# Exploring a minibinder for adenosylcobinamide kinase, variant by variant

Adenosylcobinamide kinase is an enzyme of vitamin B12 biosynthesis. The version targeted here comes from Thermotogales, and the sequence may cover just one domain.

Target sequence: MITLITGGMKCGKSSFALKYILSKNYKNRAFLATAVPFDEDMRRKIEKHRIERGNLFETFEEPLNIAGTLKKIDENYEVILFECLTTYLGNLYYYNVDVEKYVSDFVGVISSMKSDIVIVTNEVGWSIVPENNLARKYAETLGKINSKIASFSDRVYVVISGISVRIK

The binder is a helical miniprotein of 65 residues.

Starting sequence: HMTPLEREQAFFRLAQRYADEMQAVDILGGDADLTAEEIDAKLIRDMRALGFSDDEIQFVIRVFS

The site on the target takes in the loop around K10, helical stretches around H49 and Y93, and the run from V124 to A139. The binder meets it mainly with its first and third helices. Every structure below is a computational estimate, as is every gain, loss or tie in binding; none is measured. Each variant is built from the best design so far and compared with it, and replacements always refer to the binder.

## 1. Would F64L hurt the binder's grip on the target?

Yes, it is predicted to weaken binding. F64, at the end of the third helix, lies against the target's T86 and Y138. Leucine keeps only Y138, which suggests that the broader aromatic ring is better at spanning this spot.

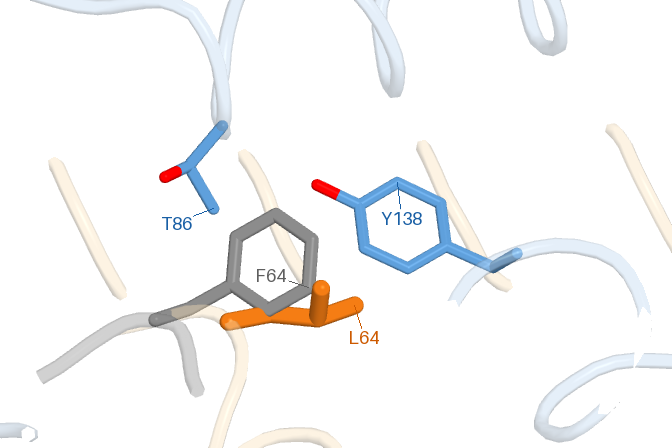
F64L beside the target's T86 and Y138, with the old side chain in gray, the new one in orange and target residues in blue. Only one of the repeated predictions is pictured each time, with dashes for its possible hydrogen bonds; the discussion ignores those that don't recur across predictions.

## 2. What are M22K, Q23T and F59Y likely to do to binding?

Likely diminish it. Binder positions 22 and 23, in the first helix, give up what little contact they had. In the third helix, tyrosine at 59 keeps the target's P130, A135 and Y138 but loses A139. Its hydroxyl may suit this nonpolar patch poorly, though the three replacements can't be separated.

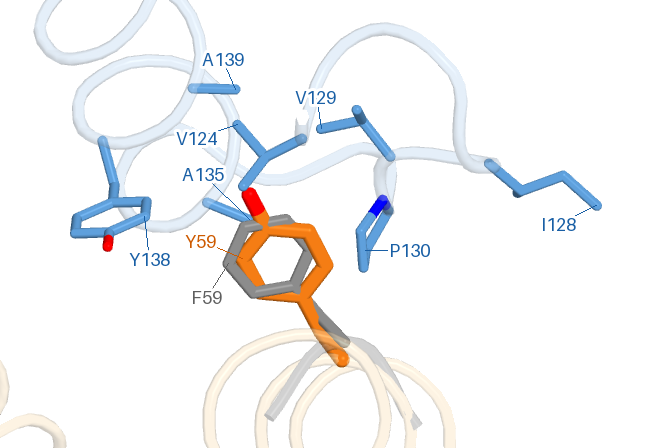
F59Y with nearby target residues, including P130, A135, Y138 and A139.

## 3. Weaker or stronger: the binder with E8F, Q16S and F64L?

Much weaker, the prediction says. The binder can't be placed reliably, so there are no new contacts to read. Previously its E8 formed a salt bridge with the target's K137, and its Q16 rested against V36, F38 and T87. Phenylalanine has no charge and serine has little reach, which may compound the cost of F64L.

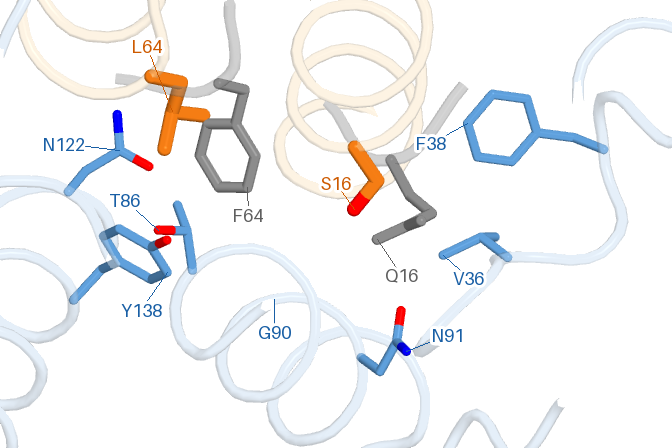
Q16S and F64L among target residues including V36, F38, T86 and Y138.

## 4. Would D31S, V63A and F64L loosen the binder's hold?

Yes, predicted binding falls sharply. D31, in a binder loop, only grazed the target's K45, and serine makes no lasting contact. Alanine at 63 keeps the target's V124 but lets go of Y138, while leucine at 64 loses both T86 and Y138. Shrinking two neighboring side chains probably leaves this patch underfilled.

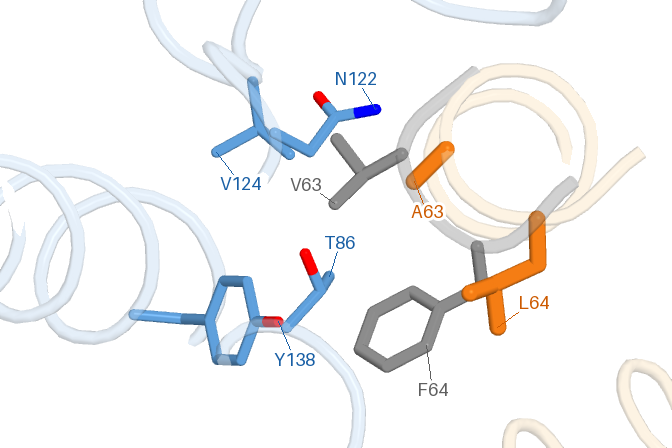
V63A and F64L near the target's T86, N122, V124 and Y138.

## 5. What is L28R likely to do to binding?

Likely enhance it. L28, late in the first helix, lay against the target's K45, I46 and H49, in a stretch rich in polar side chains. Arginine hydrogen-bonds to H49 and forms a salt bridge with E52, which apparently outweighs sitting near the positive K48. L28R is carried forward.

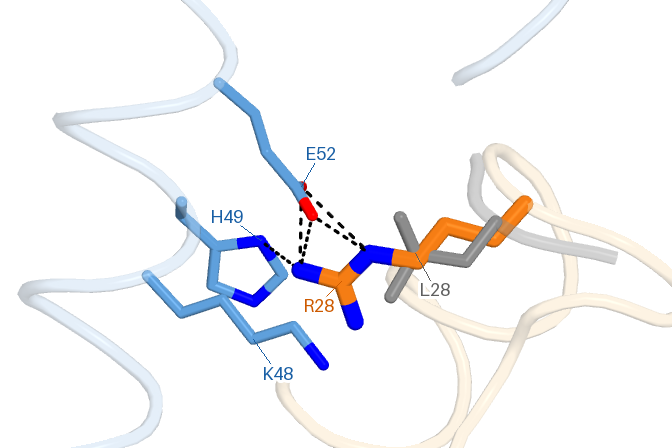
L28R with the target's K48, H49 and E52, the old binder overlaid on the new pose.

## 6. Weaker or stronger: the binder with R28E and D55W?

Weaker, as modelled. Glutamate at 28 keeps the hydrogen bond to the target's H49 and pairs with K48, but now faces the like charge of E52. Tryptophan at 55, in the third helix, trades the target's P130 for E131. Pairing with E52 may be the better arrangement, but D55W could also account for the loss.

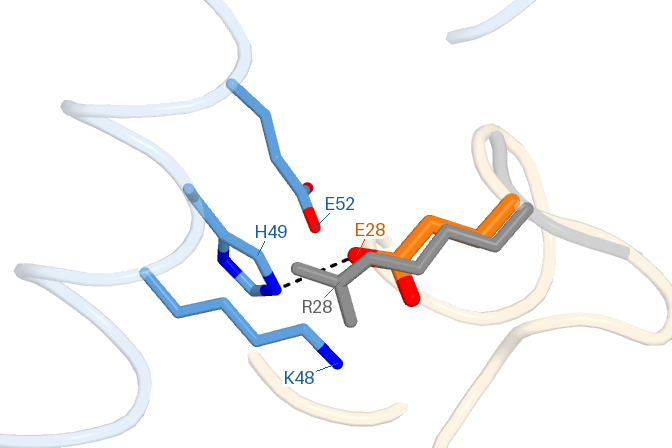
R28E beside the target's K48, H49 and E52.

## 7. Would L5I, E56K and F64M cost the binder its grip?

Yes, the expected loss is large. Isoleucine at 5, early in the first helix, no longer reaches the target's N96. Lysine at 56, in the third, leaves N132 and merely brushes N133. Methionine at 64 holds T86 but not Y138, so again a flexible chain covers only part of what the ring did. Any of these could contribute.

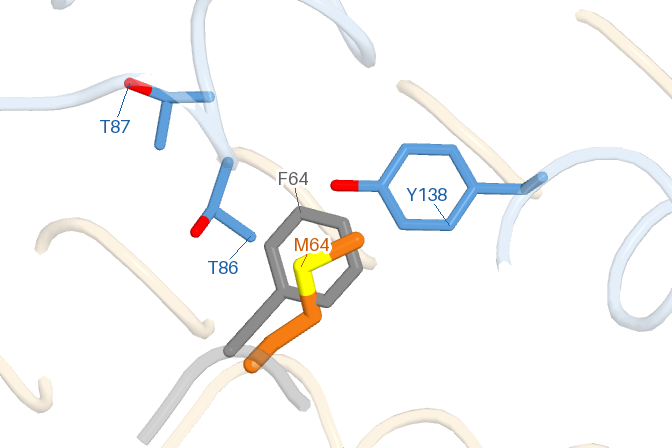
F64M with the target's T86, T87 and Y138.

## 8. What are Q16N, Q23R and D55E likely to do to binding?

Likely improve it. The shorter amide at 16 leaves the target's V36 region and hydrogen-bonds to N91 and the backbone of T87. Arginine at 23 turns a hydrogen bond with the target's E83 into a salt bridge, despite having R50 nearby. Glutamate at 55 touches P130 as aspartate did. The new polar pairings are plausible causes, though neither is tested alone. All three replacements stay.

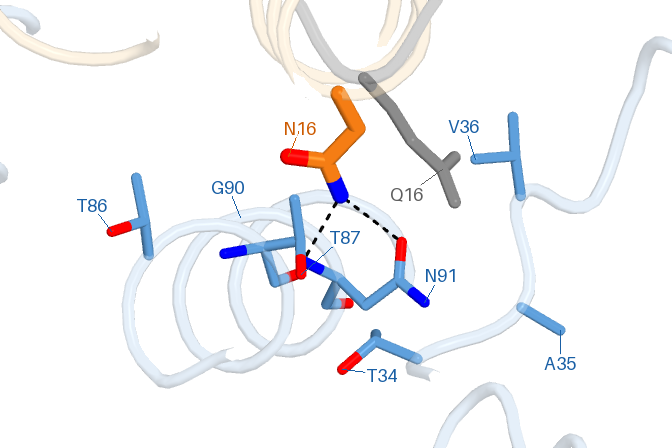
Q16N among target residues including V36, T87, G90 and N91.

## 9. Weaker or stronger: the binder with D20Y?

Weaker, by the computed estimate. D20, midway along the first helix, only skims the target's V36, I46 and R50. The much larger tyrosine settles against A35 and forms no hydrogen bond. In this model the ring seems to find too little contact to pay for its bulk.

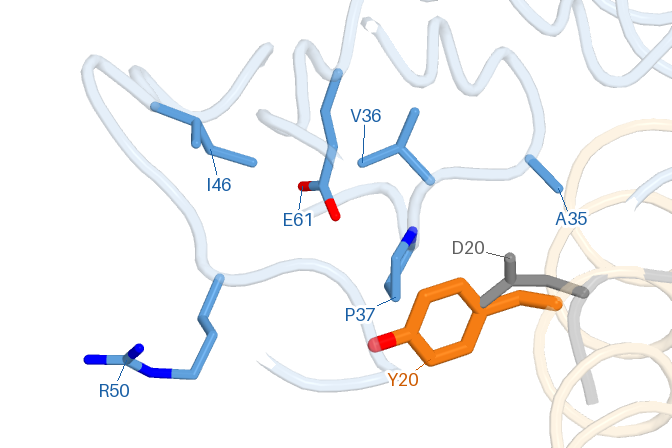
D20Y with surrounding target residues, including A35, V36, I46 and R50.

## 10. Would E8W, E56T and S65D weaken the interaction?

Yes, and the predicted drop is steep. Tryptophan at 8 stays against the target's L134 but gives up the K137 salt bridge. Threonine at 56 loses the hydrogen bond to N132. Aspartate at the binder's tip drops serine's hydrogen bonds with K10, though its backbone bonds to K13 and N122. Polar contacts are lost in separate places, so no one replacement can be blamed.

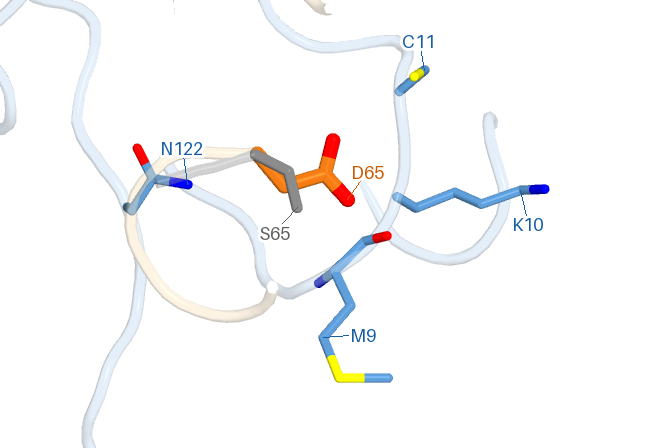
S65D near the target's M9, K10, C11 and N122.

## 11. What is F59N likely to do to binding?

Likely reduce it a great deal. F59 covers the target's P130, A135, Y138 and A139, while asparagine reaches only A135. The binder's V63 also loses the target's V124. This single replacement is good evidence that the patch favors a large nonpolar side chain.

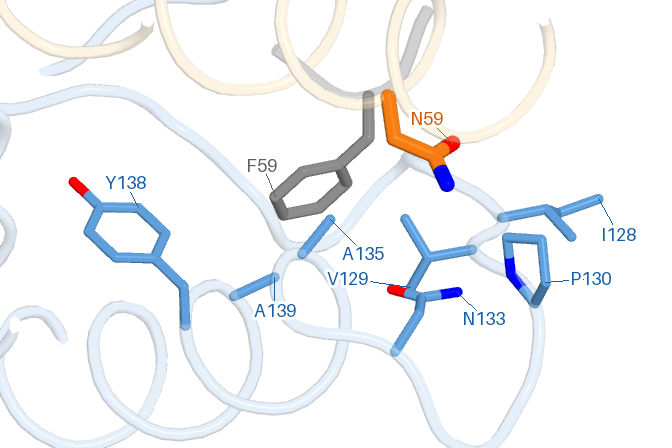
F59N facing target residues including P130, A135, Y138 and A139.

## 12. Weaker or stronger: the binder with E8Q and R23H?

Neither: predicted binding holds about steady. Glutamine at 8 exchanges the salt bridge with the target's K137 for hydrogen bonds to N96 and the backbone of Y93. Histidine at 23 still touches E83 but swaps that salt bridge for a hydrogen bond to S14. The effects may be small, or they may cancel. Neither replacement is kept from this variant.

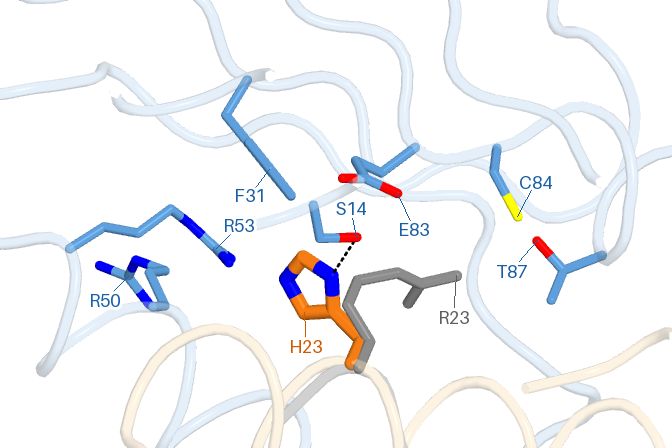
R23H with target residues including S14, R50 and E83.

## 13. Would E8Q and D20Y hurt the binder's grip?

No, they are predicted to improve it. Glutamine at 8 again bonds to the target's Y93 backbone and N96. This time tyrosine at 20 nestles among A35, M42, I46 and H49, hydrogen-bonding to H49 and the backbone of K45 and I46. The binder's R17 and E21 also gain salt bridges, with the target's D39 and K45.

D20Y alone was unfavorable, so its value seems to depend on how the ring is seated. The contacts don't reveal why it sits differently alongside E8Q. Both are carried forward.

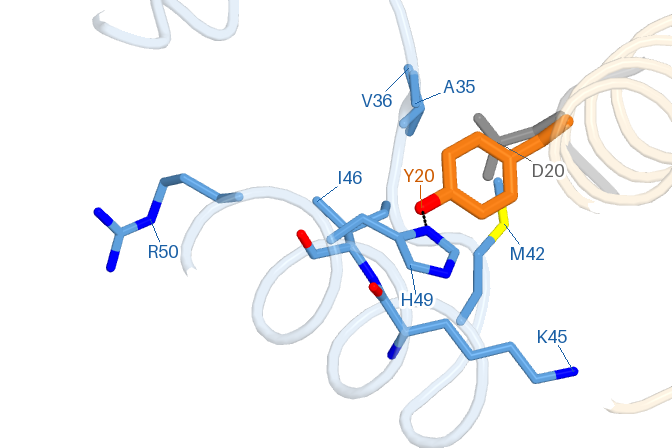
D20Y among target residues including A35, M42, K45, I46 and H49.

## 14. What are E21L, R23M and F64L likely to do to binding?

Likely diminish it severely. Nonpolar side chains at 21 and 23 still touch the target but cannot keep the salt bridges to its K45 and E83. Leucine at 64 loses Y138. Since F64L was unfavorable by itself, the cost of the lost charges is uncertain.

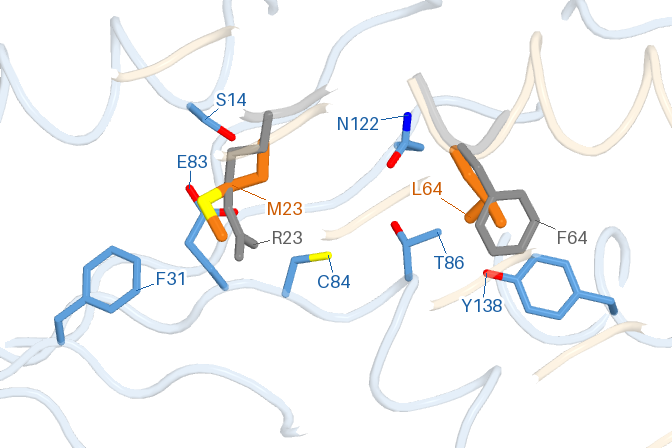
R23M and F64L with target residues including F31, E83, T86 and Y138.

## 15. Weaker or stronger: the binder with N16Q and R23A?

Weaker, in the prediction. Glutamine at 16 still hydrogen-bonds to the target's N91, but loses the bond to the T87 backbone. Alanine at 23 is uncharged and too short to reach E83. That vanished salt bridge is a reasonable suspect, although both replacements may matter.

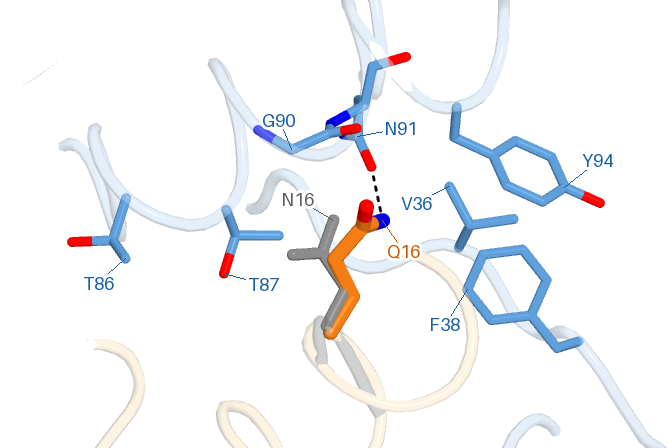
N16Q near target residues including F38, T87, G90 and N91.

## 16. Would F12Y, E55A and V63N loosen the binder's hold?

Yes, modelled binding is far weaker. Tyrosine at 12, in the first helix, keeps phenylalanine's contacts with the target's G90, Y93, Y94, L134 and Y138. Alanine at 55 all but loses P130, and asparagine at 63 trades V124 for a hydrogen bond to S127. Lost nonpolar contact or an awkwardly placed hydroxyl could each play a part.

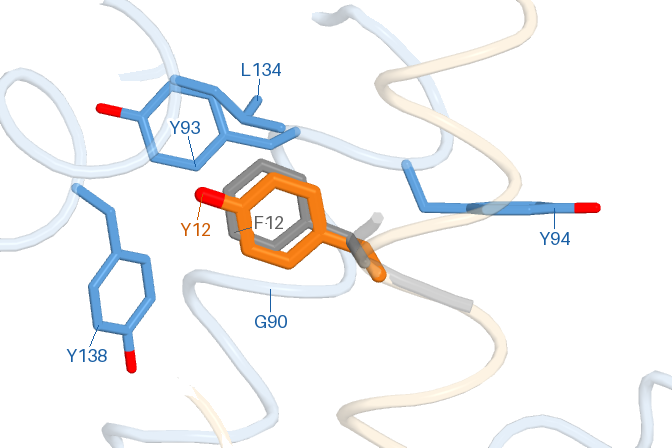
F12Y surrounded by the target's G90, Y93, Y94, L134 and Y138.

## 17. What is D26N likely to do to binding?

Likely lessen it. D26, in the first helix, hydrogen-bonds to the target's backbone at K13, S14 and S15. That is the start of a helix, where exposed NH groups typically welcome a negative charge. Asparagine is similar in size but neutral; it loses these contacts and the binder shifts. The charge therefore seems to act as an anchor.

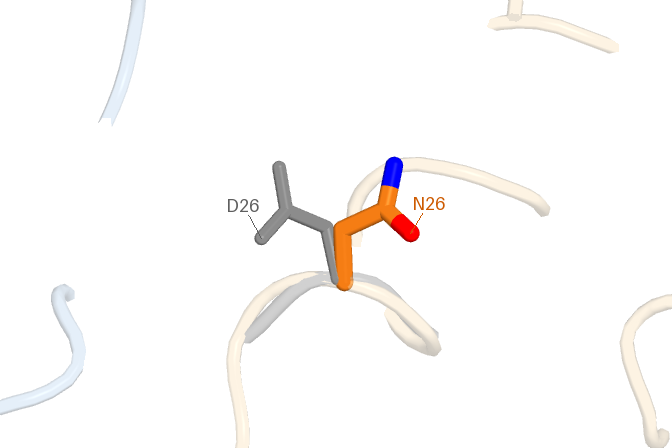
D26N with the old binder overlaid on the new pose, where no target residue is near enough to draw.

## 18. Weaker or stronger: the binder with R7M, D40E and E56L?

Much weaker, as computed. R7, in the first helix, had little contact to lose. D40, in the second, formed a salt bridge with the target's K10 that the longer glutamate fails to keep. Leucine at 56 touches N132 but cannot hydrogen-bond to it. The two polar losses may share responsibility.

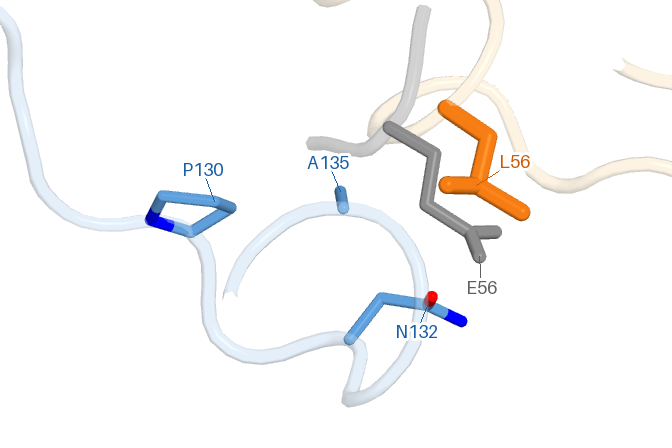
E56L beside the target's P130, N132 and A135.

## 19. Would Y20F and R62D hurt the binder's grip?

No, binding is expected to stay about the same. Phenylalanine at 20 loses tyrosine's hydrogen bonds but keeps its place among the target's A35, M42, I46 and H49. Aspartate at 62, in the third helix, touches S127 instead of M9. The ring may matter more than its hydroxyl, unless R62D masks a loss. Neither replacement is kept.

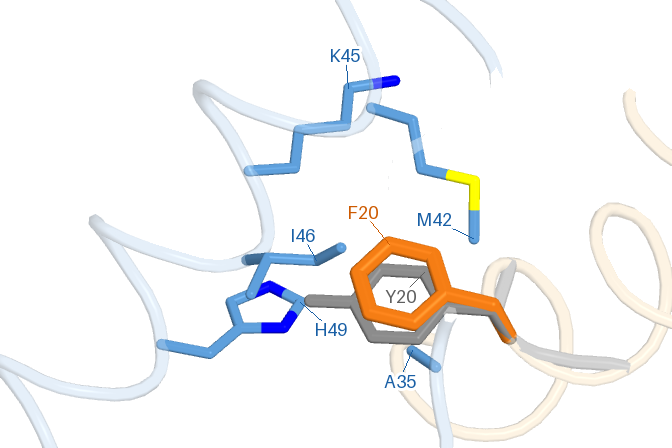
Y20F among the target's A35, M42, K45, I46 and H49.

## What this target wants from a binder

The best design overall is variant 13, carrying E8Q, Q16N, D20Y, Q23R, L28R and D55E. It is predicted to bind far better than the starting design, and its interface is modelled with confidence.

Final sequence: HMTPLERQQAFFRLANRYAYEMRAVDIRGGDADLTAEEIDAKLIRDMRALGFSDEEIQFVIRVFS

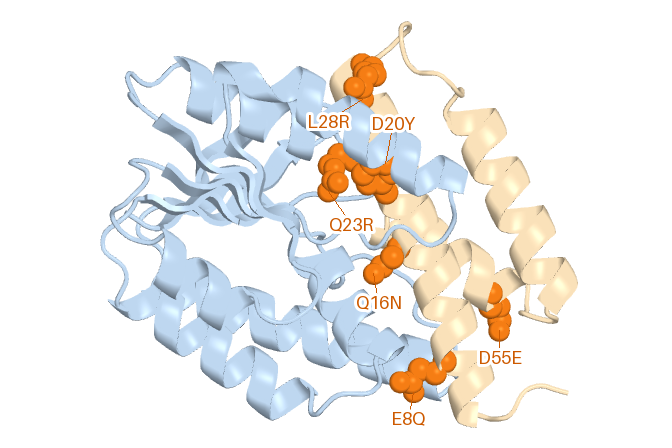
The whole final complex, with the target in pale blue, the binder in pale orange and side chains that differ from the start as orange spheres.

The predictions favor phenylalanine at binder positions 59 and 64, around the target's Y138, and a negative charge at 26, facing the backbone of K13 to S15. Single replacements support all three, as they do arginine at 28, which pairs with the target's E52.

Evidence elsewhere comes largely from combined replacements. It favors keeping the binder's nonpolar F12 and V63, with amides at 8 and 16 bonding to the target's helix from T87 to Y93. Arginine at 23 suits the target's E83, glutamate at 56 its N132, and aspartate at 40 and serine at 65 its K10. An aromatic ring at 20 looks useful when it seats against the target's M42, I46 and H49, as it does here with E8Q.

The predictions argue against shrinking the binder's phenylalanines or neutralizing D26, and against adding bulk that finds little to rest on. Even conservative replacements deserve caution where a contact depends on exact reach or charge.